A binder for this site on the 4Fe-4S ferredoxin iron-sulfur binding domain-containing protein from Thermodesulfobium must cover nonpolar side chains on helices and loops while accommodating the lysine and arginines beside them. Burying nonpolar surface is generally favorable, but burying an unpartnered charge is costly.

Target sequence: MRLKINPKKCIGCQKCMDACKEINNSPESRIFISKNESTESFKITYCTMCGICEKVCPVKAIDRRKGVIDINPDACVGCKTCYYMCPFGAIEMISRQSTHYVKIIAQKCNLCEKNNFVAACAQACPTEAIVQAAAISTE

Starting nanobody (VHH): QVQLQESGGGLVQAGGSLRLSCAASGSSIEDLLMGWYRQAPGKQRELVAVILLTKIFYADSVKGRFTISRDNAKNTVYLQMDSLRPEDTAVYYCNADGYEEEYRQYWGQGTQVTVSS

Predicted structure:
């Protein structure tokens, strides 16, 4: 289910970011491509589903279900603890306008839950720099 | 598969110190989310500290008194507990979050820490 990343195959086309925005109907991607200009190489910033953010959230807004770590945007209070604690840089703080007022919340990849956990970024990648591993069955 | 064994618990006077060890076997802990939890009688198990790569987090109740550390060569996680208080009395559990094994969690058997006033 989780993503497997080989940055040496990345060509920087950013189709993964576009697919992530589209499937989530969001102007902000949850996977990011950056270029190291000096080496002409690319870095792919993504969530490994390690779970540290879930353990440190002071309001229990982050849950683990079937190996997927997800943030409940209604419960998030914008404290940034998970943002600072993520060793991979895979959490962003965003403005949310789902109600009549704006608040700042954390956002991260949830492995495309609303797409039945079929990762749009992996489907869009033309070089297989991003692939989705089959779930390891324990059931 | 990771197997965890805690050691270093015991009876200590308030203001004293203990160092807990969590020896891991079966797999390397280097890239795992490692942590210490505790459970006092009649209470729920609570987070004490976690470590993942360079990131360390402490519960507010222990911050400044406890130090988590990891020795990857010994495949061991430590909890240095200083300035102990009677409210620190609990069974302390080591935890590994086995990301490679589809997010399985592994727990040690626990070690008793008793702080007398």
């Amino acid at each position: 289910m989780r993503l497997k990343i080989n940055p040496k195959k990345c060509i920087g086309c950013q189709k993964c970011m576009d697919a992530c925005k589209e499937i989530n109907n969001s102007p902000e991607s949850r996977i990011f491509i950056s270029k190291n200009e000096s080496t002409e190489s690319f870095k792919i910033t993504y969530c490994t589903m390690c779970g540290i953010c879930e353990k440190v959230c002071p309001v229990k807004a982050i849950d683990r279900r079937k190996g997927v770590i997800d943030i409940n945007p209604d419960a998030c209070v914008g404290c940034k603890t998970c943002y600072y604690m993520c060793p991979f840089g895979a959490i962003e703080m965003i403005s949310r306008q789902s109600t009549h007022y704006v608040k700042i919340i954390a956002q991260k990849c949830n492995l495309c839950e609303k797409n039945n956990f079929v990762a749009a970024c992996a489907q869009a990648c033309p070089t297989e720099a991003i692939v989705q591993a089959a779930a390891i069955s324990t059931e | 598969q990771v197997q965890l064994q805690e050691s270093g618990g015991g009876l200590v006077q308030a203001g004293g110190s203990l160092r807990l060890s969590c020896a891991a076997s079966g797999s390397s802990i280097e890239d795992l989310l490692m942590g210490w939890y505790r459970q006092a009688p009649g209470k729920q198990r609570e987070l004490v500290a976690v470590i993942l790569l360079t990131k360390i987090f402490y519960a507010d109740s222990v911050k400044g008194r406890f130090t988590i550390s990891r020795d990857n060569a010994k495949n061991t996680v430590y909890l240095q507990m200083d300035s102990l208080r009677p409210e620190d009395t609990a069974v302390y559990y080591c935890n590994a979050d086995g990301y490679e094994e589809e997010y399985r969690q592994y727990w040690g058997q626990g070690t008793q820490v008793t702080v007398s006033s």

Every structure and binding outcome here comes from computation, and none has been measured. Residues are numbered sequentially along each chain, without an antibody scheme. Each variant mutates the baseline, the best binder so far.

## Variant 1

With F to M at position 57 and Y to F at position 99, the binder is predicted to bind less tightly than the baseline. In CDR2, F57 covers target V56 and M85, whereas methionine keeps only V56. In CDR3, Y99 lies against target T48 and C50, whereas phenylalanine merely grazes target R2. New hydrogen bonds to R2 apparently do not compensate, and either mutation could be responsible.

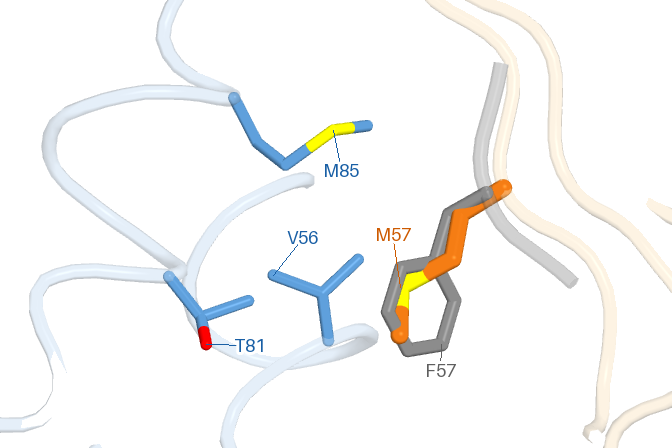
F to M at position 57 near target V56 and M85, with the old side chain gray, the new one orange and target residues blue. Only one of the repeated predictions is pictured each time, with dashes for its possible hydrogen bonds; a bond that most other predictions lack is treated as absent in the text.

## Variant 2

Y to I at position 103 leaves predicted affinity about level with the baseline. This CDR3 residue trades contact with target R64 for target G67, suggesting that its ring is dispensable.

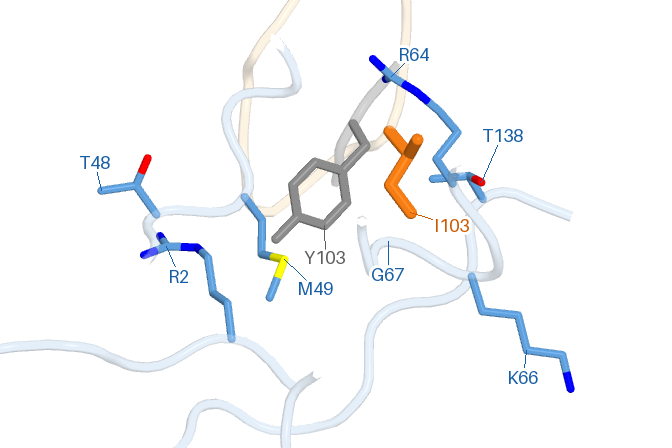
Y to I at position 103, with target R64 and G67.

## Variant 3

The binder bearing L to E at position 33, Y to E at position 99 and E to M at position 102 is predicted to fall far below the baseline. It yields no reliable complex. Originally, L33 in CDR1 touches target G51, I52 and K55, and E102 touches target I136. Carboxylates at the largely nonpolar contacts of positions 33 and 99 may be costly to desolvate.

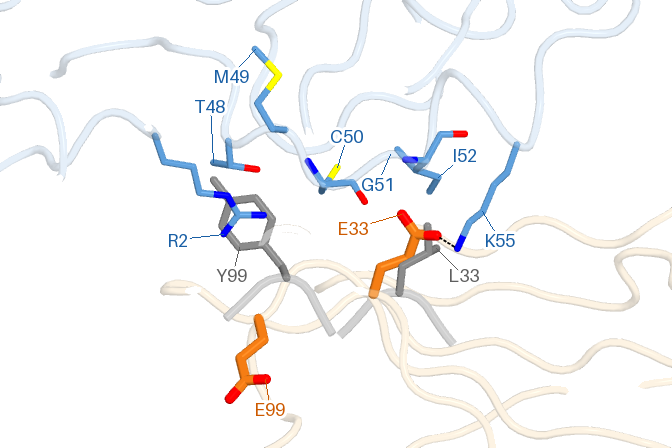
L to E at position 33 and Y to E at position 99, with target T48, C50, I52 and K55.

## Variant 4

L to Y at position 53 with T to D at position 54 should bind more avidly, and becomes the baseline. Tyrosine meets target P87 and F88 just as leucine does, and neither residue at position 54 makes a lasting contact. A few contacts elsewhere disappear, so the modelled interface does not explain the gain.

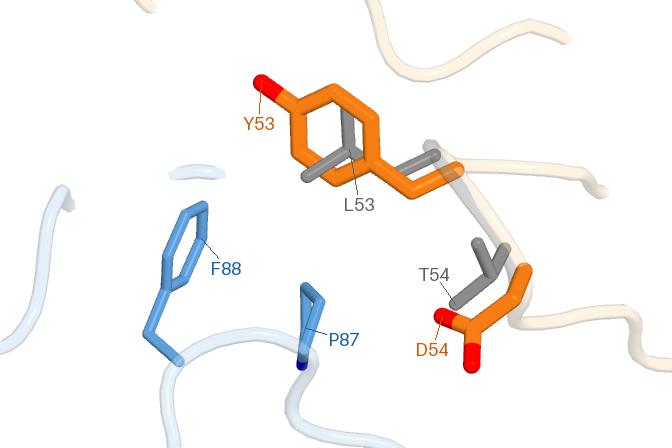
L to Y at position 53 and T to D at position 54, with target P87 and F88.

## Variant 5

Y to Q at position 99 loosens the predicted hold on the target. Tyrosine rests along target T48, M49 and C50, while glutamine offers only a backbone hydrogen bond to target R2. The ring's packing seems to be worth more than that bond.

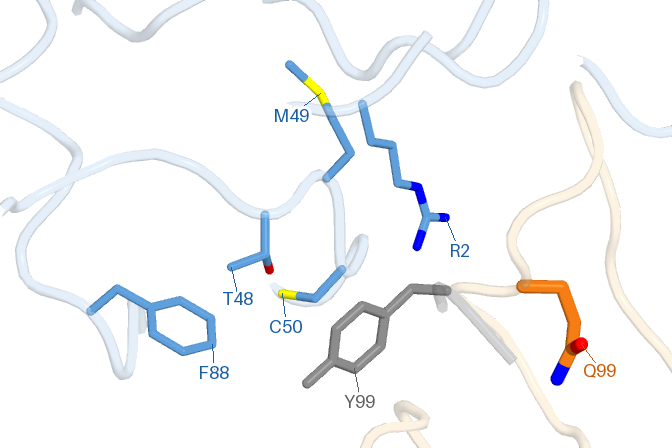
Y to Q at position 99, with target R2, T48, M49 and C50.

## Variant 6

With L to Y at position 33, L to I at position 52 and E to R at position 101, predicted binding is far weaker, and the placement is uncertain. In the baseline, L33 meets target I52 and K55, L52 meets target C50 and P87, and E101 only brushes target R2. Added bulk, altered branching or charge repulsion could each contribute.

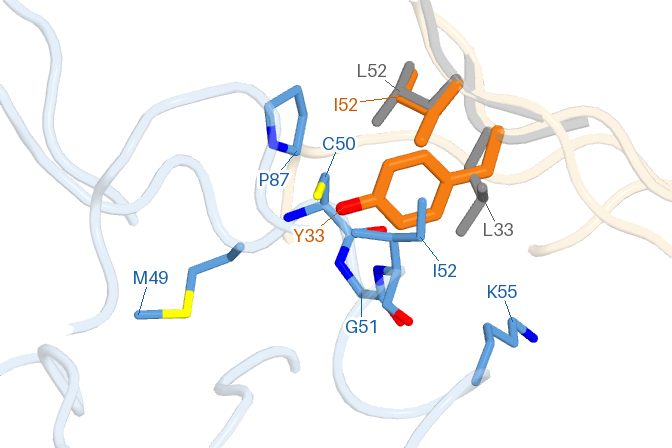
L to Y at position 33 and L to I at position 52, laid onto the earlier design's pose near target C50, I52 and P87.

## Variant 7

F to Q at position 57 with Q to I at position 105 lowers predicted affinity sharply, leaving no trustworthy pose. Q105 in CDR3 hardly reaches target K55, so the likelier cause is a polar amide replacing the ring over target V56 and M85.

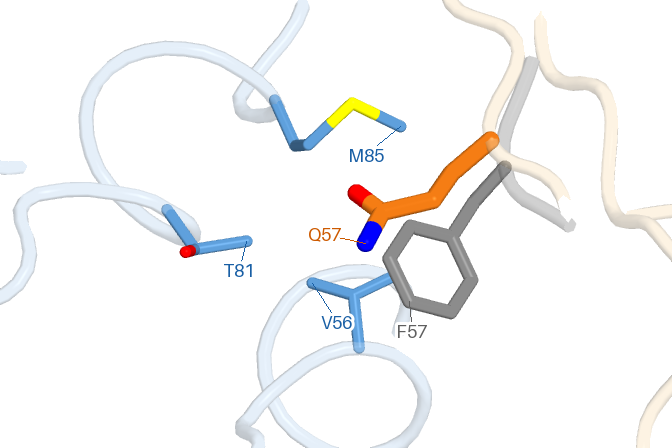
F to Q at position 57, with target V56, T81 and M85.

## Variant 8

The binder bearing D to A at position 97 is predicted to underperform the baseline by a wide margin. Alanine cannot form this CDR3 aspartate's salt bridge with target R64, and no dependable complex emerges. This lone mutation suggests that the basic surface needs an acidic partner here.

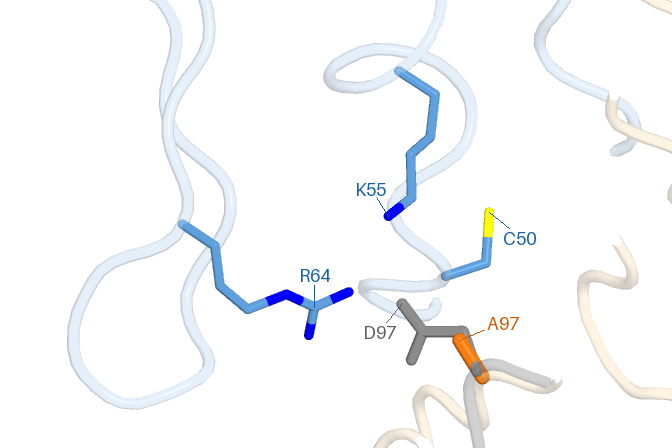
D to A at position 97, laid onto the earlier design's pose near target K55 and R64.

## Variant 9

L to M at position 33 with Y to E at position 53 should bind less avidly. Methionine still meets target I52 and K55, and glutamate still meets target P87 and F88, but the salt bridge from binder D97 to target R64 disappears. That loss, or a charge against nonpolar rings, may explain the decline.

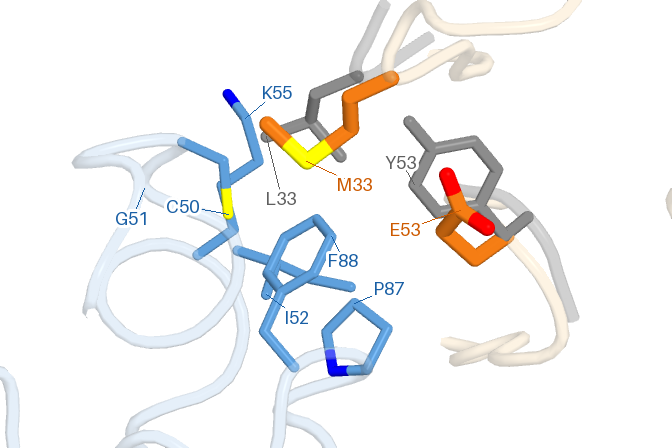
L to M at position 33 and Y to E at position 53, with target I52, K55, P87 and F88.

## Variant 10

N to D at position 95 makes the predicted hold far firmer, and this variant becomes the baseline. The CDR3 asparagine has no persistent contact, while the similarly sized aspartate forms a salt bridge with target K55. Binder V50 also gains contact with target I52. D97 loses target R64 and in this new baseline pairs with target K55 too, so satisfying that lysine appears more valuable.

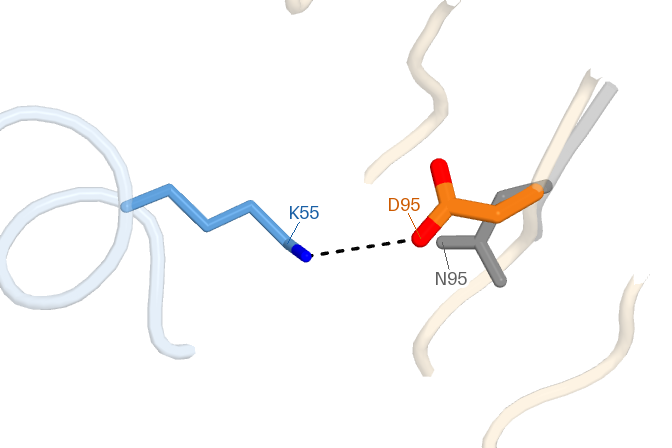
N to D at position 95, with target K55.

## Variant 11

With L to F at position 33, Y to F at position 99 and E to D at position 102, the binder is predicted to bind far less tightly and cannot be placed reliably. In the baseline, Y99 lies against target R2, M49 and G67, and E102 reaches target I136. As in variant 6, a ring at position 33 may crowd target I52 and K55, though neither variant isolates it.

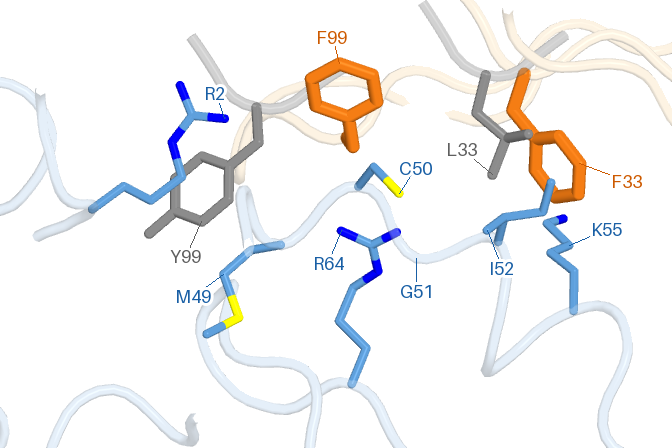
L to F at position 33 and Y to F at position 99, with target R2, M49, I52 and K55.

## Variant 12

L to V at position 33, Y to G at position 99 and E to G at position 100 leave predicted affinity about unchanged, so the baseline stays. Valine retains target I52 and K55, but G99 only skims the surface. Position 100 swaps a backbone hydrogen bond to target R2 for one to the backbone of target M49, and D97 regains target R64. A more flexible loop may thus offset the missing tyrosine.

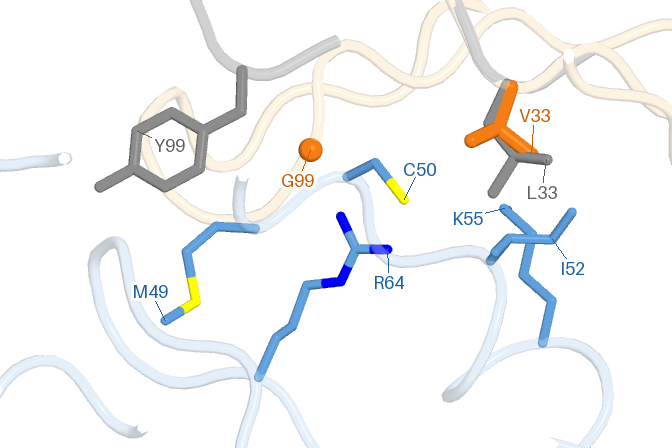
L to V at position 33 and Y to G at position 99, with the old binder laid onto the new pose near target M49, C50 and I52.

## Variant 13

The binder bearing L to I at position 33, I to M at position 56 and D to E at position 97 is predicted to underperform the baseline. Isoleucine keeps leucine's contacts and adds target C50, position 56 remains marginal to target M85, and glutamate preserves the salt bridge with target K55. Binder V50 loses target I52, but the contacts offer no clear explanation.

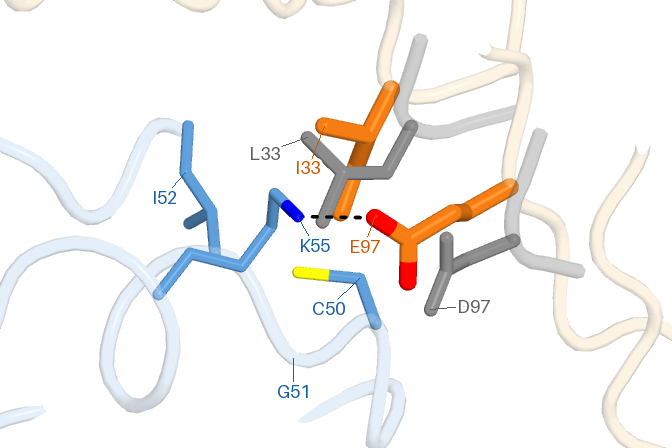
L to I at position 33 and D to E at position 97, with target C50, I52 and K55.

## Variant 14

K to W at position 55 with Y to R at position 99 should bind far less avidly, and gives no convincing pose. The binder's own K55, in CDR2, lies along target M85, C86 and P87 and hydrogen-bonds to the backbone of target Y84. Tryptophan probably cannot reproduce that geometry, and arginine at position 99 may repel target R2.

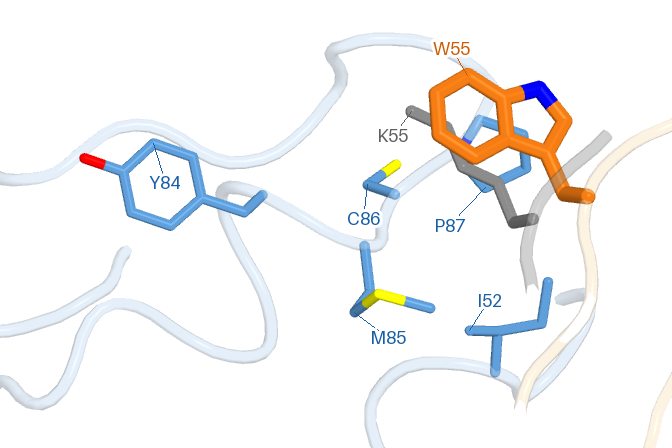
K to W at position 55, with target Y84, M85, C86 and P87.

## Variant 15

K to S at position 55, Y to A at position 99 and E to D at position 102 make the predicted hold far looser. Serine hydrogen-bonds to the backbone of target M85 instead of Y84, and of lysine's packing partners it keeps only P87. Neither A99 nor D102 stays in contact. Shortening these side chains together plausibly uncovers too much surface.

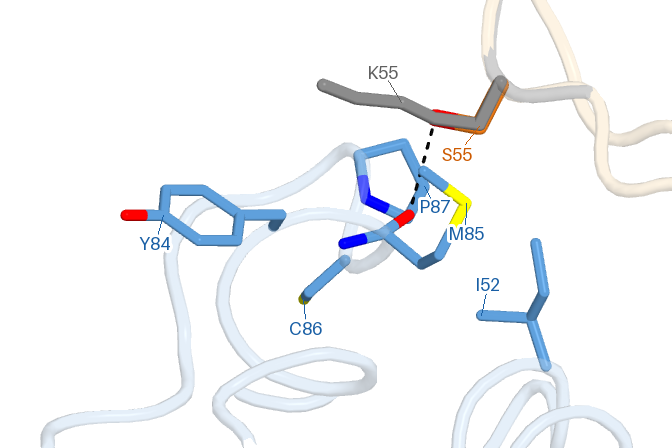
K to S at position 55, with target Y84, M85 and P87.

## Variant 16

With D to S at position 54 and Y to V at position 99, the binder is predicted to bind less tightly. Serine gives up a faint contact with target P87, while valine loses target M49 and G67 and scarcely reaches target R2. The larger loss at position 99 is the likelier cause.

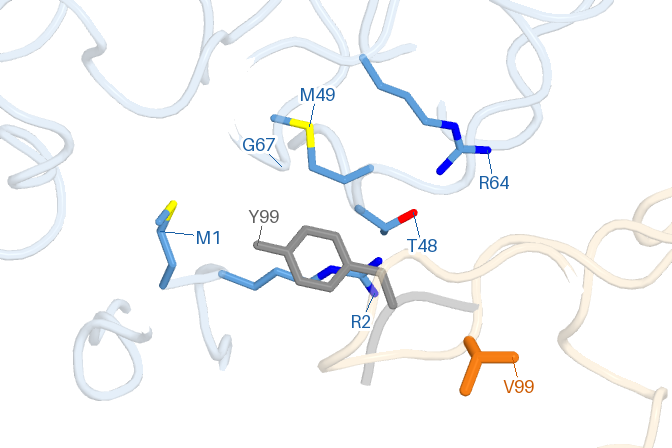
Y to V at position 99, with target R2, M49 and G67.

## Variant 17

I to V at position 29, Y to L at position 53 and Q to R at position 105 raise predicted affinity, and all are carried forward. Position 29 in CDR1 has no stable contact either way, and the restored leucine keeps target P87 and F88. Binder L52 gains target I52, and Y99 gains target F88. R105 brings a like charge near target K55, which is normally unfavorable, and no single mutation can be credited.

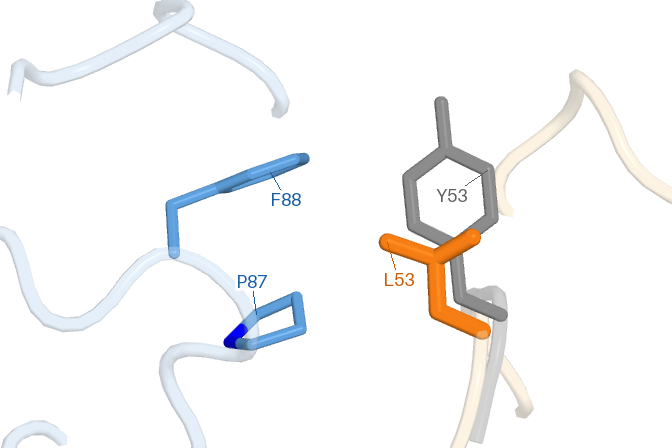
Y to L at position 53, with target P87 and F88.

## What the predictions favor

Variant 17 is the best design overall, with a confidently modelled interface and predicted binding far stronger than the start. It retains I to V at position 29, T to D at position 54, N to D at position 95 and Q to R at position 105.

Final sequence: QVQLQESGGGLVQAGGSLRLSCAASGSSVEDLLMGWYRQAPGKQRELVAVILLDKIFYADSVKGRFTISRDNAKNTVYLQMDSLRPEDTAVYYCDADGYEEEYRRYWGQGTQVTVSS

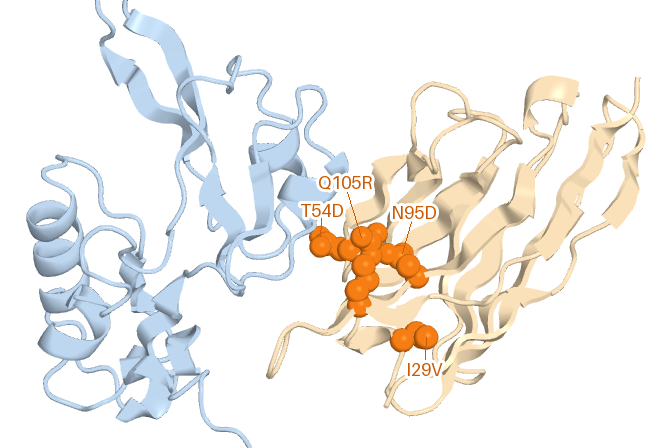
The final complex, with the target pale blue, the binder pale orange and side chains that differ from the start as orange spheres.

The predictions favor acidic partners for target K55, supplied by binder D95 and D97 alongside a hydrogen bond from framework Y37. Aspartate at position 95 is the clearest gain, and alanine at position 97, tried before that gain, is a clear loss.

Over the nonpolar surface, they favor a modest aliphatic residue at binder position 33 and leucine at 52 around target I52, leucine or tyrosine at 53 against target P87 and F88, and phenylalanine at 57 over target V56 and M85. Binder K55 offers both the length and the hydrogen-bond donor to reach the backbone of target Y84. Tyrosine is preferred at position 99, although a glycine-rich loop can match it, and position 103 tolerates isoleucine.

Rings or an acid at position 33, an acid at 53, charges at 99 and replacements for binder K55 or F57 are best avoided, with the caution that each was tried only alongside other mutations.